The binder covers a surface of an ASCH domain-containing protein from Staphylococcus auricularis that takes in a helix near the N-terminus, neighbouring loops, and a late strand running into an acidic tail.

Target sequence: MELQQLIGPTDSVILLSLQEPYFNKILSGEKHYEYRKRFKKHSTKALIYISKTQKQVVGMIQFGQPVIDRVDEIAAIAERDQPGHYDAIKSYLGEAKQGYAIPVEAVYLFELVTLAELKRQDPSFSVPQSYRGIQPSDPIWELVRHLEVKQRVISDDC

The starting design, a 64-residue minibinder: GLSREEVKKLFQKFIRDRANEKVRKGGLPVFTEEDKREFKRQVGPDPEALRFAEEFWRRNIEEV

Computed backbone of the complex, before any changes:
Amino acid sequence: MELQQLIGPTDSVILLSLQEPYFNKILSGEKHYEYRKRFKKHSTKALIYISKTQKQVVGMIQFGQPVIDRVDEIAAIAERDQPGHYDAIKSYLGEAKQGYAIPVEAVYLFELVTLAELKRQDPSFSVPQSYRGIQPSDPIWELVRHLEVKQRVISDDC
Amino acid sequence: GLSREEVKKLFQKFIRDRANEKVRKGGLPVFTEEDKREFKRQVGPDPEALRFAEEFWRRNIEEV
């Protein structure tokens, strides 16, 4: 199945930077939420760029509707999901009025796309600091839309 | 043999560790039948534990 078959005409597609340990815990089912100071206020399909270590696009996460709440409430979600993470998430969110707890619904795995390949497709390509939108006119979309999706990993607490 | 919760924790650790290994070696970040066999080997020979292992794999890793 090609990646474009998973993306409908009204889907919000983003490119999101994530460090390897957090992605791997999402993939294993140990982590069910991503936490951000700012994010889209609706579900998204996020192409995941692993920053620092792999420097590659490694998959796509289907995110659900974010929970938007006070920092203490978001940190409480993090503690319930991953015991011991309350203080880290509260510290990360800092003095923000609100935070985002973004539920992971599924991870789609396909062949890796290196930073070199991304820059060959779009010489002006830059790694997002957090995330950015991807439009159908984006040159990297032509690179990724035909990737063969091999597996879906469901974030289920079974 | 391992309990259902113990097999779940082993599954989570296996997936996390295998994903790290595959990407660090420049391989595809997909889970193969060989990976499934290795996971079941780590689970051990107990038939009930192997049934849990098969269930966790089937429910969480789908071919697309």
């Amino acid at each position: 199945m090609e990646l474009q078959q998973l993306i409908g005409p009204t889907d919000s597609v983003i490119l999101l930077s994530l460090q390897e340990p957090y992605f791997n815990k999402i993939l294993s089912g140990e982590k069910h939420y991503e936490y951000r100071k700012r994010f889209k206020k609706h579900s998204t399909k996020a192409l995941i760029y692993i920053s620092k270590t792999q420097k590659q696009v490694v998959g796509m996460i289907q995110f659900g509707q974010p929970v938007i709440d006070r920092v203490d409430e978001i940190a409480a979600i993090a503690e319930r999901d991953q015991p011991g993470h309350y203080d880290a998430i509260k510290s990360y969110l800092g003095e923000a009025k609100q935070g985002y707890a973004i539920p992971v619904e599924a991870v789609y795995l396909f062949e890796l796309v290196t930073l070199a390949e991304l820059k060959r497709q779009d010489p002006s390509f830059s790694v997002p600091q957090s995330y950015r939108g991807i439009q159908p006119s984006d040159p990297i979309w032509e690179l990724v839309r035909h990737l063969e999706v091999k597996q879906r990993v469901i974030s289920d607490d079974c | 043999g391992l309990s259902r919760e113990e097999v779940k924790k082993l599954f989570q650790k296996f997936i996390r560790d295998r994903a790290n290994e595959k990407v660090r070696k420049g391989g595809l970040p997909v889970f193969t039948e060989e990976d499934k066999r290795e996971f079941k080997r780590q689970v051990g020979p107990d038939p009930e534990a192997l049934r849990f292992a098969e269930e966790f794999w089937r429910r969480n890793i789908e071919e697309v």

All structures and binding changes described here are computed predictions, not experimental observations. Each mutant is made from, and compared with, the best design so far, called the incumbent. Residues marked "target" belong to the target, and all others to the binder.

## I61N

Q: If we swap in I61N, does the binder hold the target any differently?

A: Yes, its predicted hold is far weaker. I61, in the binder's strand, only grazes target Q151 and R152, yet asparagine leaves the binder without a reliable placement. Such light contacts do not explain the loss. The starting design remains the incumbent.

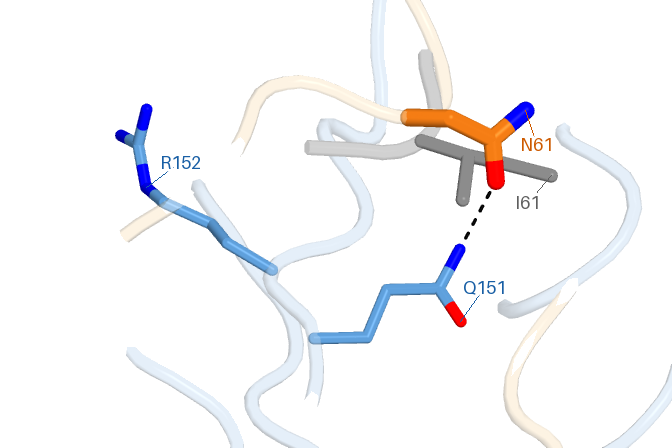
I61N beside target Q151 and R152, with the old side chain gray, the new one orange and target residues blue. Here and below, any dashes link polar atoms that lie close in one sampled model; the text counts only contacts that most of the models share.

## Q12M

Q: Would Q12M be a gain or a loss for binding?

A: A large predicted loss. Q12, in the first helix, rests against target S28 and E30, and the mutant has no trustworthy bound structure. This polar patch may prefer an amide to methionine's greasy side chain.

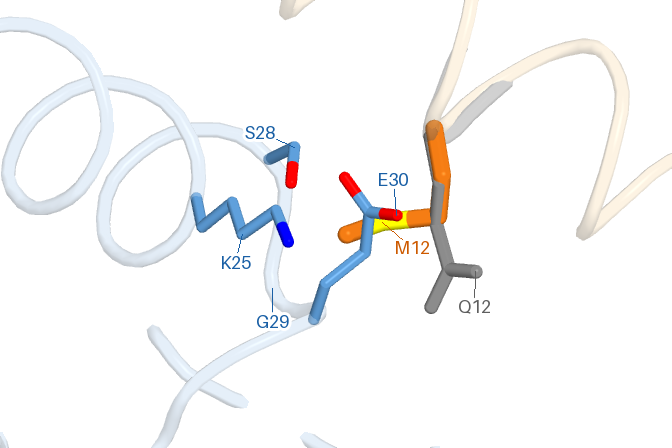
Q12M laid onto the earlier design's pose, with target K25, S28, G29 and E30.

## E62Q

Q: Any binding penalty from E62Q?

A: None; it is a predicted bonus. This strand residue keeps its backbone pairing with target R152, trades its salt bridge to that arginine for a hydrogen bond, and lies against it instead of target I154. Elsewhere, P29 meets target L109 and R59 settles against target D156. A neutral amide apparently fits better than the charge pair. E62Q is carried forward.

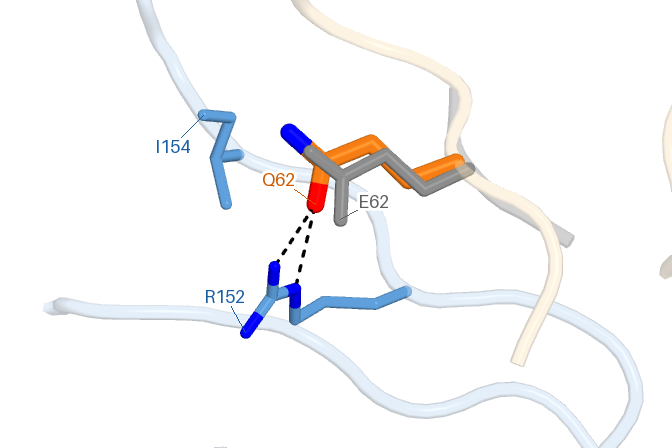
E62Q with target R152 and I154.

## F31I

Q: Does swapping in F31I alter the binder's hold?

A: Yes, the modelled hold weakens sharply. Loop residue F31 touches target L109 and hydrogen-bonds through its backbone to target Q151. With isoleucine, the binding arrangement becomes uncertain, perhaps because a shorter, branched side chain cannot support the loop as a ring does.

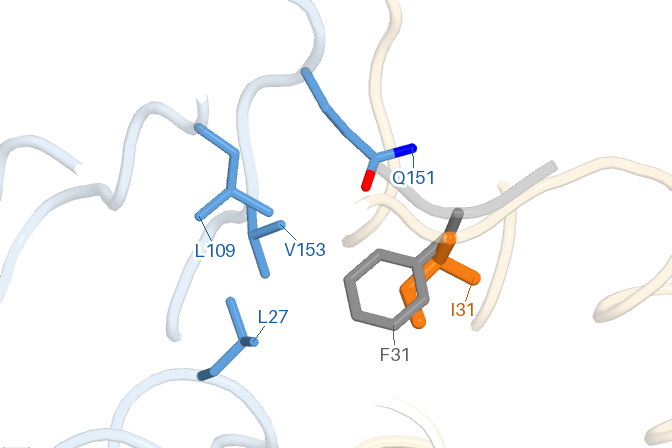
F31I with target L27, L109, Q151 and V153.

## A19L

Q: Is A19L a gain or a loss?

A: A predicted loss. In the first helix, A19 just brushes target N24 and L27, whereas leucine presses against target F23 and L27. R16 and Q62 also gain contacts, but P29 leaves target L109 and R59 lies less snugly against target D156. The added bulk may shift the binder at the expense of other regions.

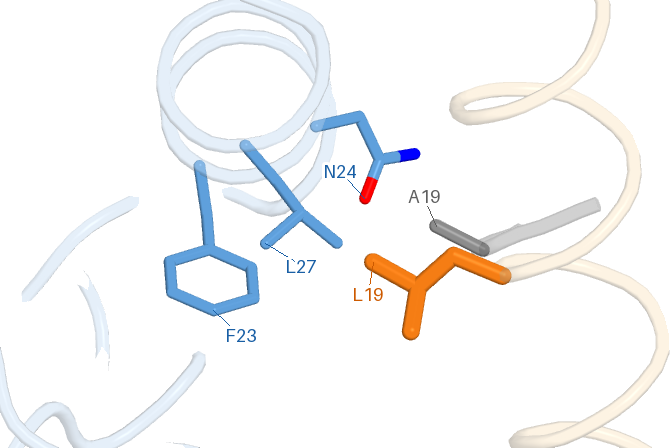
A19L with target F23, N24 and L27.

## Q62S

Q: Does Q62S carry a binding penalty?

A: Yes, a computed penalty. Serine preserves the strand pairing and hydrogen-bonds to the backbone of target R152, but no longer lies along that residue. Neighbours suffer too: I61 loses target V153, and E63 its hydrogen bond to target Q151. Serine is probably too short here.

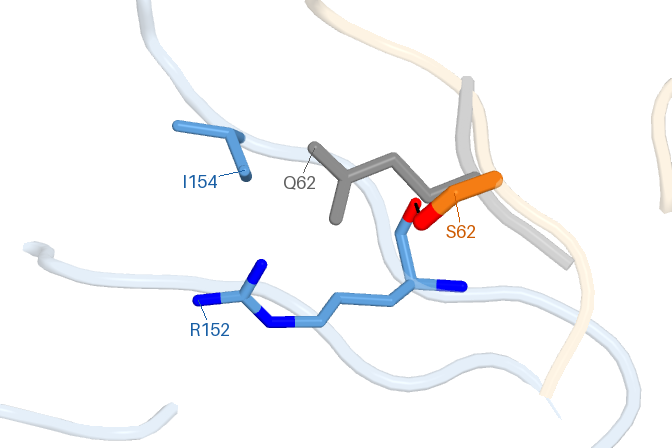
Q62S with target R152 and I154.

## F56Q

Q: With F56Q, does the binder hold on any differently?

A: Not really; predicted binding is about the same. F56, in the third helix, leans on target C158, while glutamine finds no lasting partner on the target. That ring contact seems dispensable. The incumbent stays.

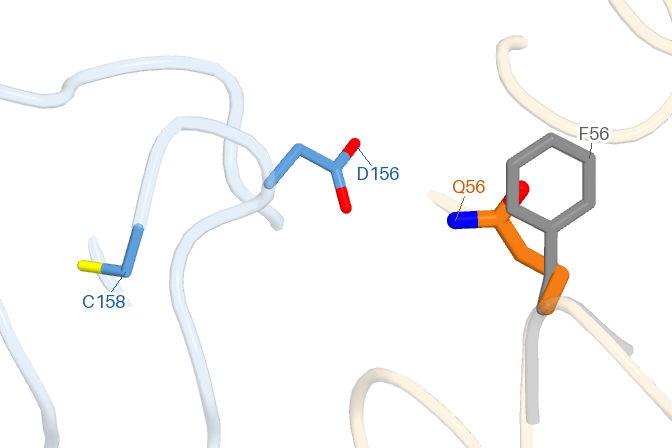
F56Q with target D156 and C158.

## F56W

Q: Would F56W bring a gain or a loss?

A: Neither, by prediction. Tryptophan touches target D156 instead of target C158, while Q62 gains target I154 and P29 loses target L109. The larger ring appears merely to rearrange contacts, and the change is not kept.

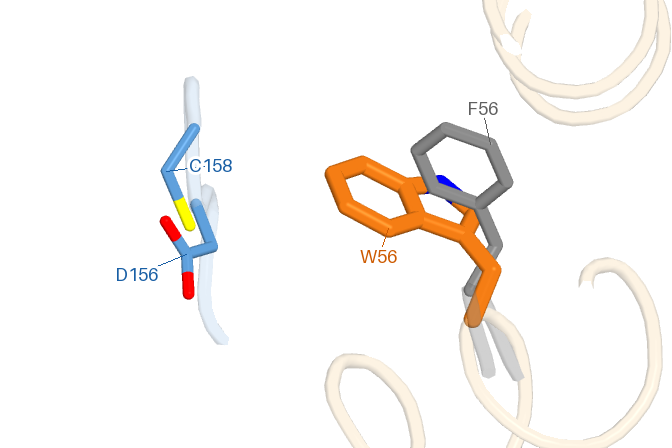
F56W with target D156 and C158.

## I15E and A19G

Q: Any penalty from I15E together with A19G?

A: Yes, a large predicted one. I15 sits against target L27 and S28, with A19 a helical turn away, and the mutant cannot be placed with confidence. A charge beside leucine could be costly, and glycine could loosen the helix, but the two effects cannot be separated.

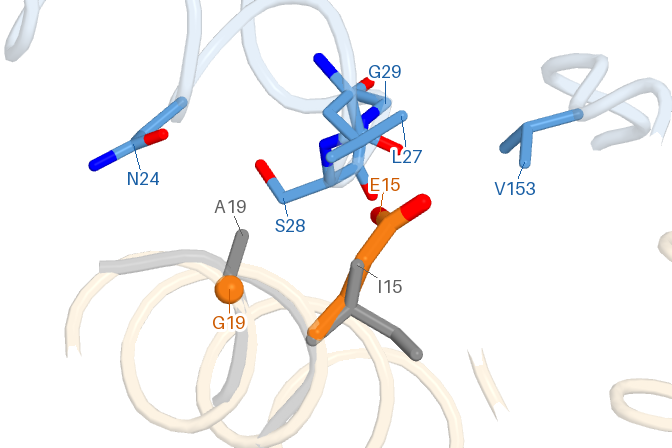
I15E and A19G laid onto the earlier design's pose, with target N24, L27, S28, G29 and V153.

## I61R

Q: If we swap in I61R, does the hold change?

A: Yes, it is predicted to be far weaker. In the incumbent, I61 nestles against target V153; with arginine, no dependable complex emerges. A long, charged side chain probably suits this nonpolar spot poorly.

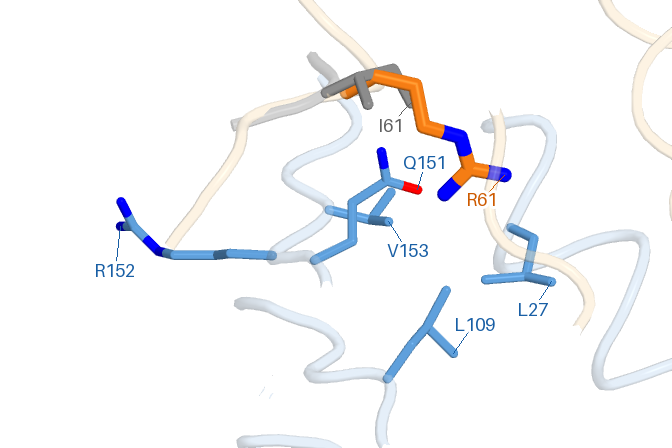
I61R with target L27, L109, Q151, R152 and V153.

## Q62F

Q: Is Q62F a gain or a loss for binding?

A: A modelled loss. Phenylalanine keeps the backbone pairing and contacts target R152 and I154, but gives up the side-chain hydrogen bond to the arginine. Glutamine's advantage may lie in combining reach with a neutral hydrogen-bonding tip.

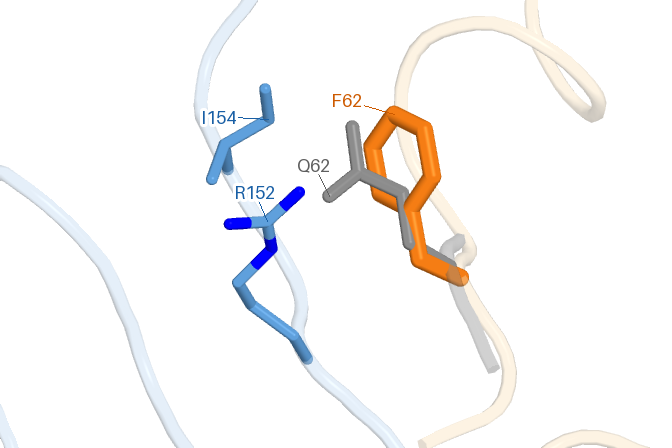
Q62F with target R152 and I154.

## V30L and I61Q

Q: Is there a penalty for combining V30L and I61Q?

A: Yes, a heavy one in the prediction. Beforehand, V30 in the loop contacts target K150 and Q151, and I61 contacts target V153; afterwards, the binder's position is unresolved. Earlier polar replacements make I61Q a suspect, but neither change is isolated.

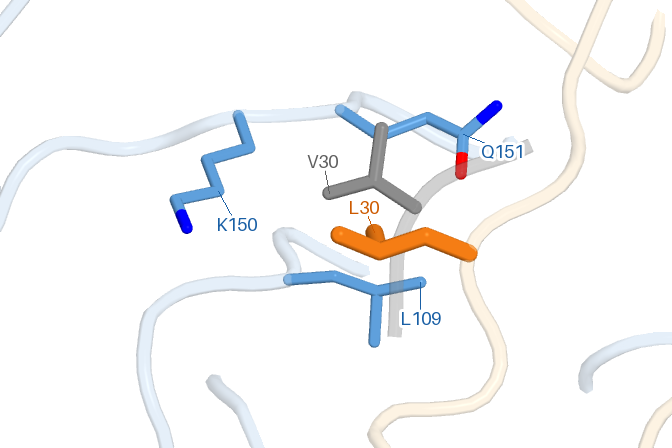
V30L with target L109, K150 and Q151.

## I61H

Q: Does the I61H mutant hold the target any differently?

A: Yes, its computed hold drops steeply. Replacing the isoleucine beside target V153 again yields no convincing complex. Asparagine, arginine and histidine differ in shape but are all polar, suggesting that hydrophobic character matters here, for the interface or the binder's own fold.

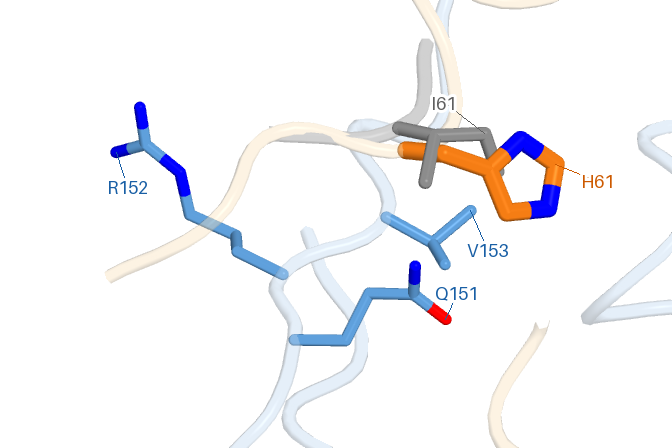
I61H with target Q151, R152 and V153.

## R4L

Q: Would R4L be a gain or a loss?

A: Neither one, as modelled. Near the start of the first helix, arginine and leucine both touch target C158, so the charge seems unnecessary for that contact. The incumbent keeps R4.

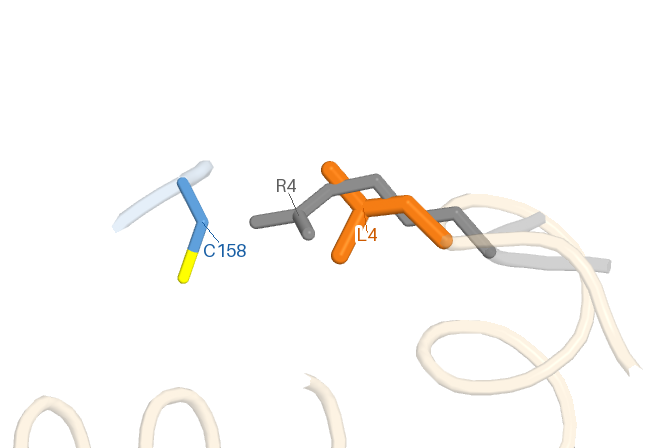
R4L with target C158.

## Q12L and N60T

Q: Any binding penalty from Q12L plus N60T?

A: Yes, a penalty is predicted. L12 loses target E30 and only skims target S28. In the third helix, T60 retains the backbone pairing with target I154 but loses asparagine's contact with target D156, including a hydrogen bond to its backbone. Contacts along the first helix also shuffle. Losing either amide could be responsible.

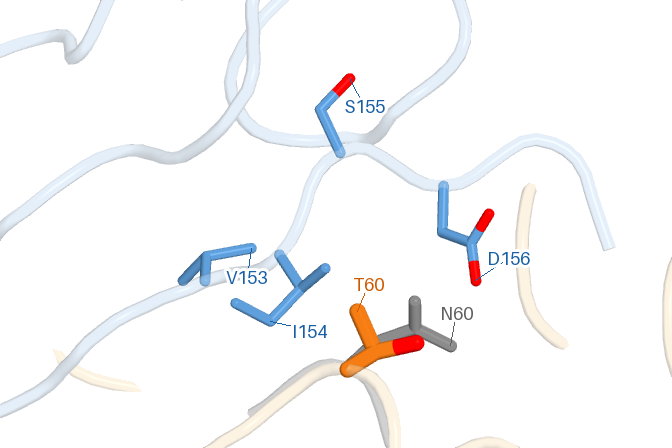
N60T with target V153, I154, S155 and D156.

## K8F and E55R

Q: If we swap in K8F and E55R, does the binder hold on differently?

A: Yes, it is predicted to hold on far better. In the first helix, K8's salt bridge to target D157 gives way to a ring lying against target D156 and D157. In the third, R55 keeps glutamate's contact with target C158 and adds a hydrogen bond to its backbone. V23 also gains target E20, and F56 gains target D157.

The ring may give the tail a surface to rest on, and arginine may relieve repulsion from its acids, but neither change can be credited alone. Both join E62Q in the incumbent.

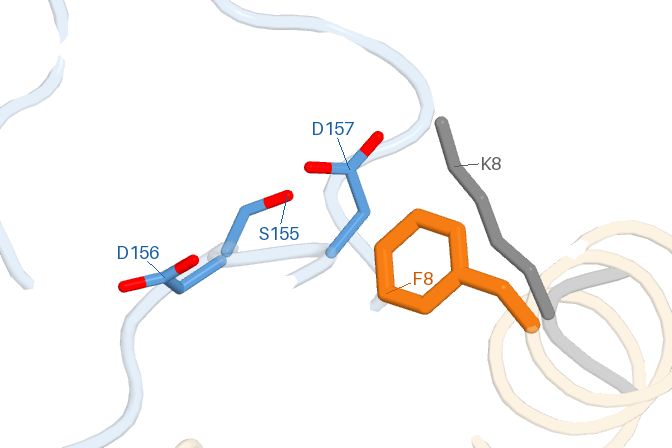
K8F with target S155, D156 and D157.

## V23F

Q: Is V23F a gain or a loss?

A: A predicted gain. Valine, in the first helix, contacts target E20 and Q54, with a backbone hydrogen bond to the latter. Phenylalanine preserves these and also reaches target F23, N24 and V58, probably filling a partly hydrophobic space beyond valine's reach. This mutant becomes the incumbent.

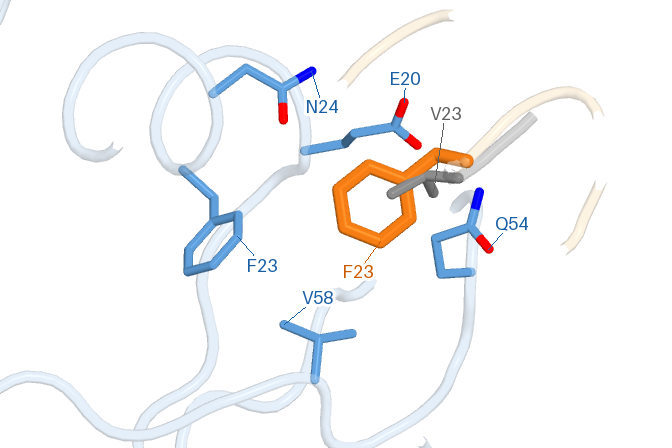
V23F with target E20, F23, N24, Q54 and V58.

## F31Y

Q: Any binding penalty from F31Y?

A: None predicted, and no bonus either. In this incumbent, F31 engages the target only through its backbone hydrogen bond to target Q151. Tyrosine keeps that and adds contacts with target L27 and L109. Set beside F31I, this suggests that either aromatic ring can support the loop. F31 stays.

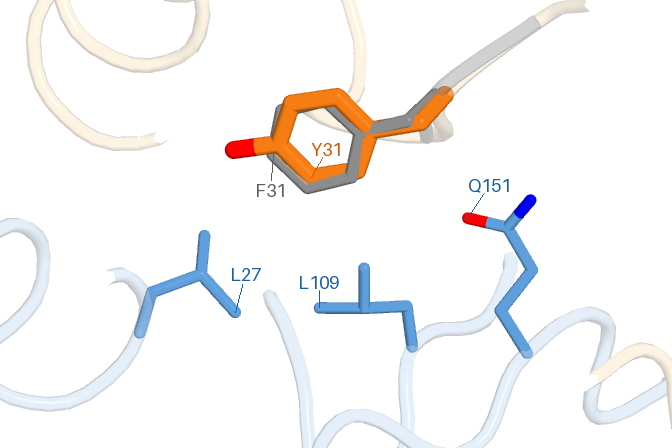
F31Y with target L27, L109 and Q151.

## What the predictions favor

The best design carries K8F, V23F, E55R and E62Q, and is predicted to bind far better than the start.

Final sequence: GLSREEVFKLFQKFIRDRANEKFRKGGLPVFTEEDKREFKRQVGPDPEALRFAERFWRRNIQEV

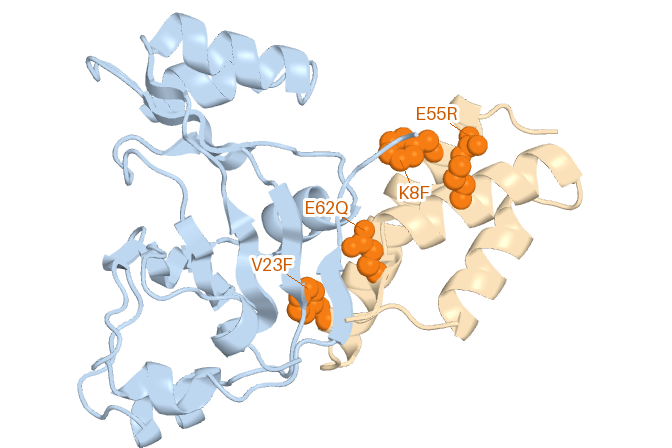
The final complex, with the target pale blue, the binder pale orange and side chains that differ from the start as orange spheres.

Along the target's strand, the predictions favor backbone pairing through N60, Q62 and V64, with hydrophobic isoleucine at 61 and glutamine at 62. Against the target's helix, they favor phenylalanine at binder position 23, with Q12, I15 and the small A19 retained. The loop does best with an aromatic residue at 31. At the acidic tail, they favor aromatic F8 and positive R55 as a pair, while positions 4 and 56 tolerate the replacements tried.

The predictions argue against polar or charged residues at 61, methionine at 12, leucine at 19, isoleucine at 31, serine or phenylalanine at 62, and I15E combined with A19G. They also caution against choosing a side chain only because it adds contacts or forms a salt bridge.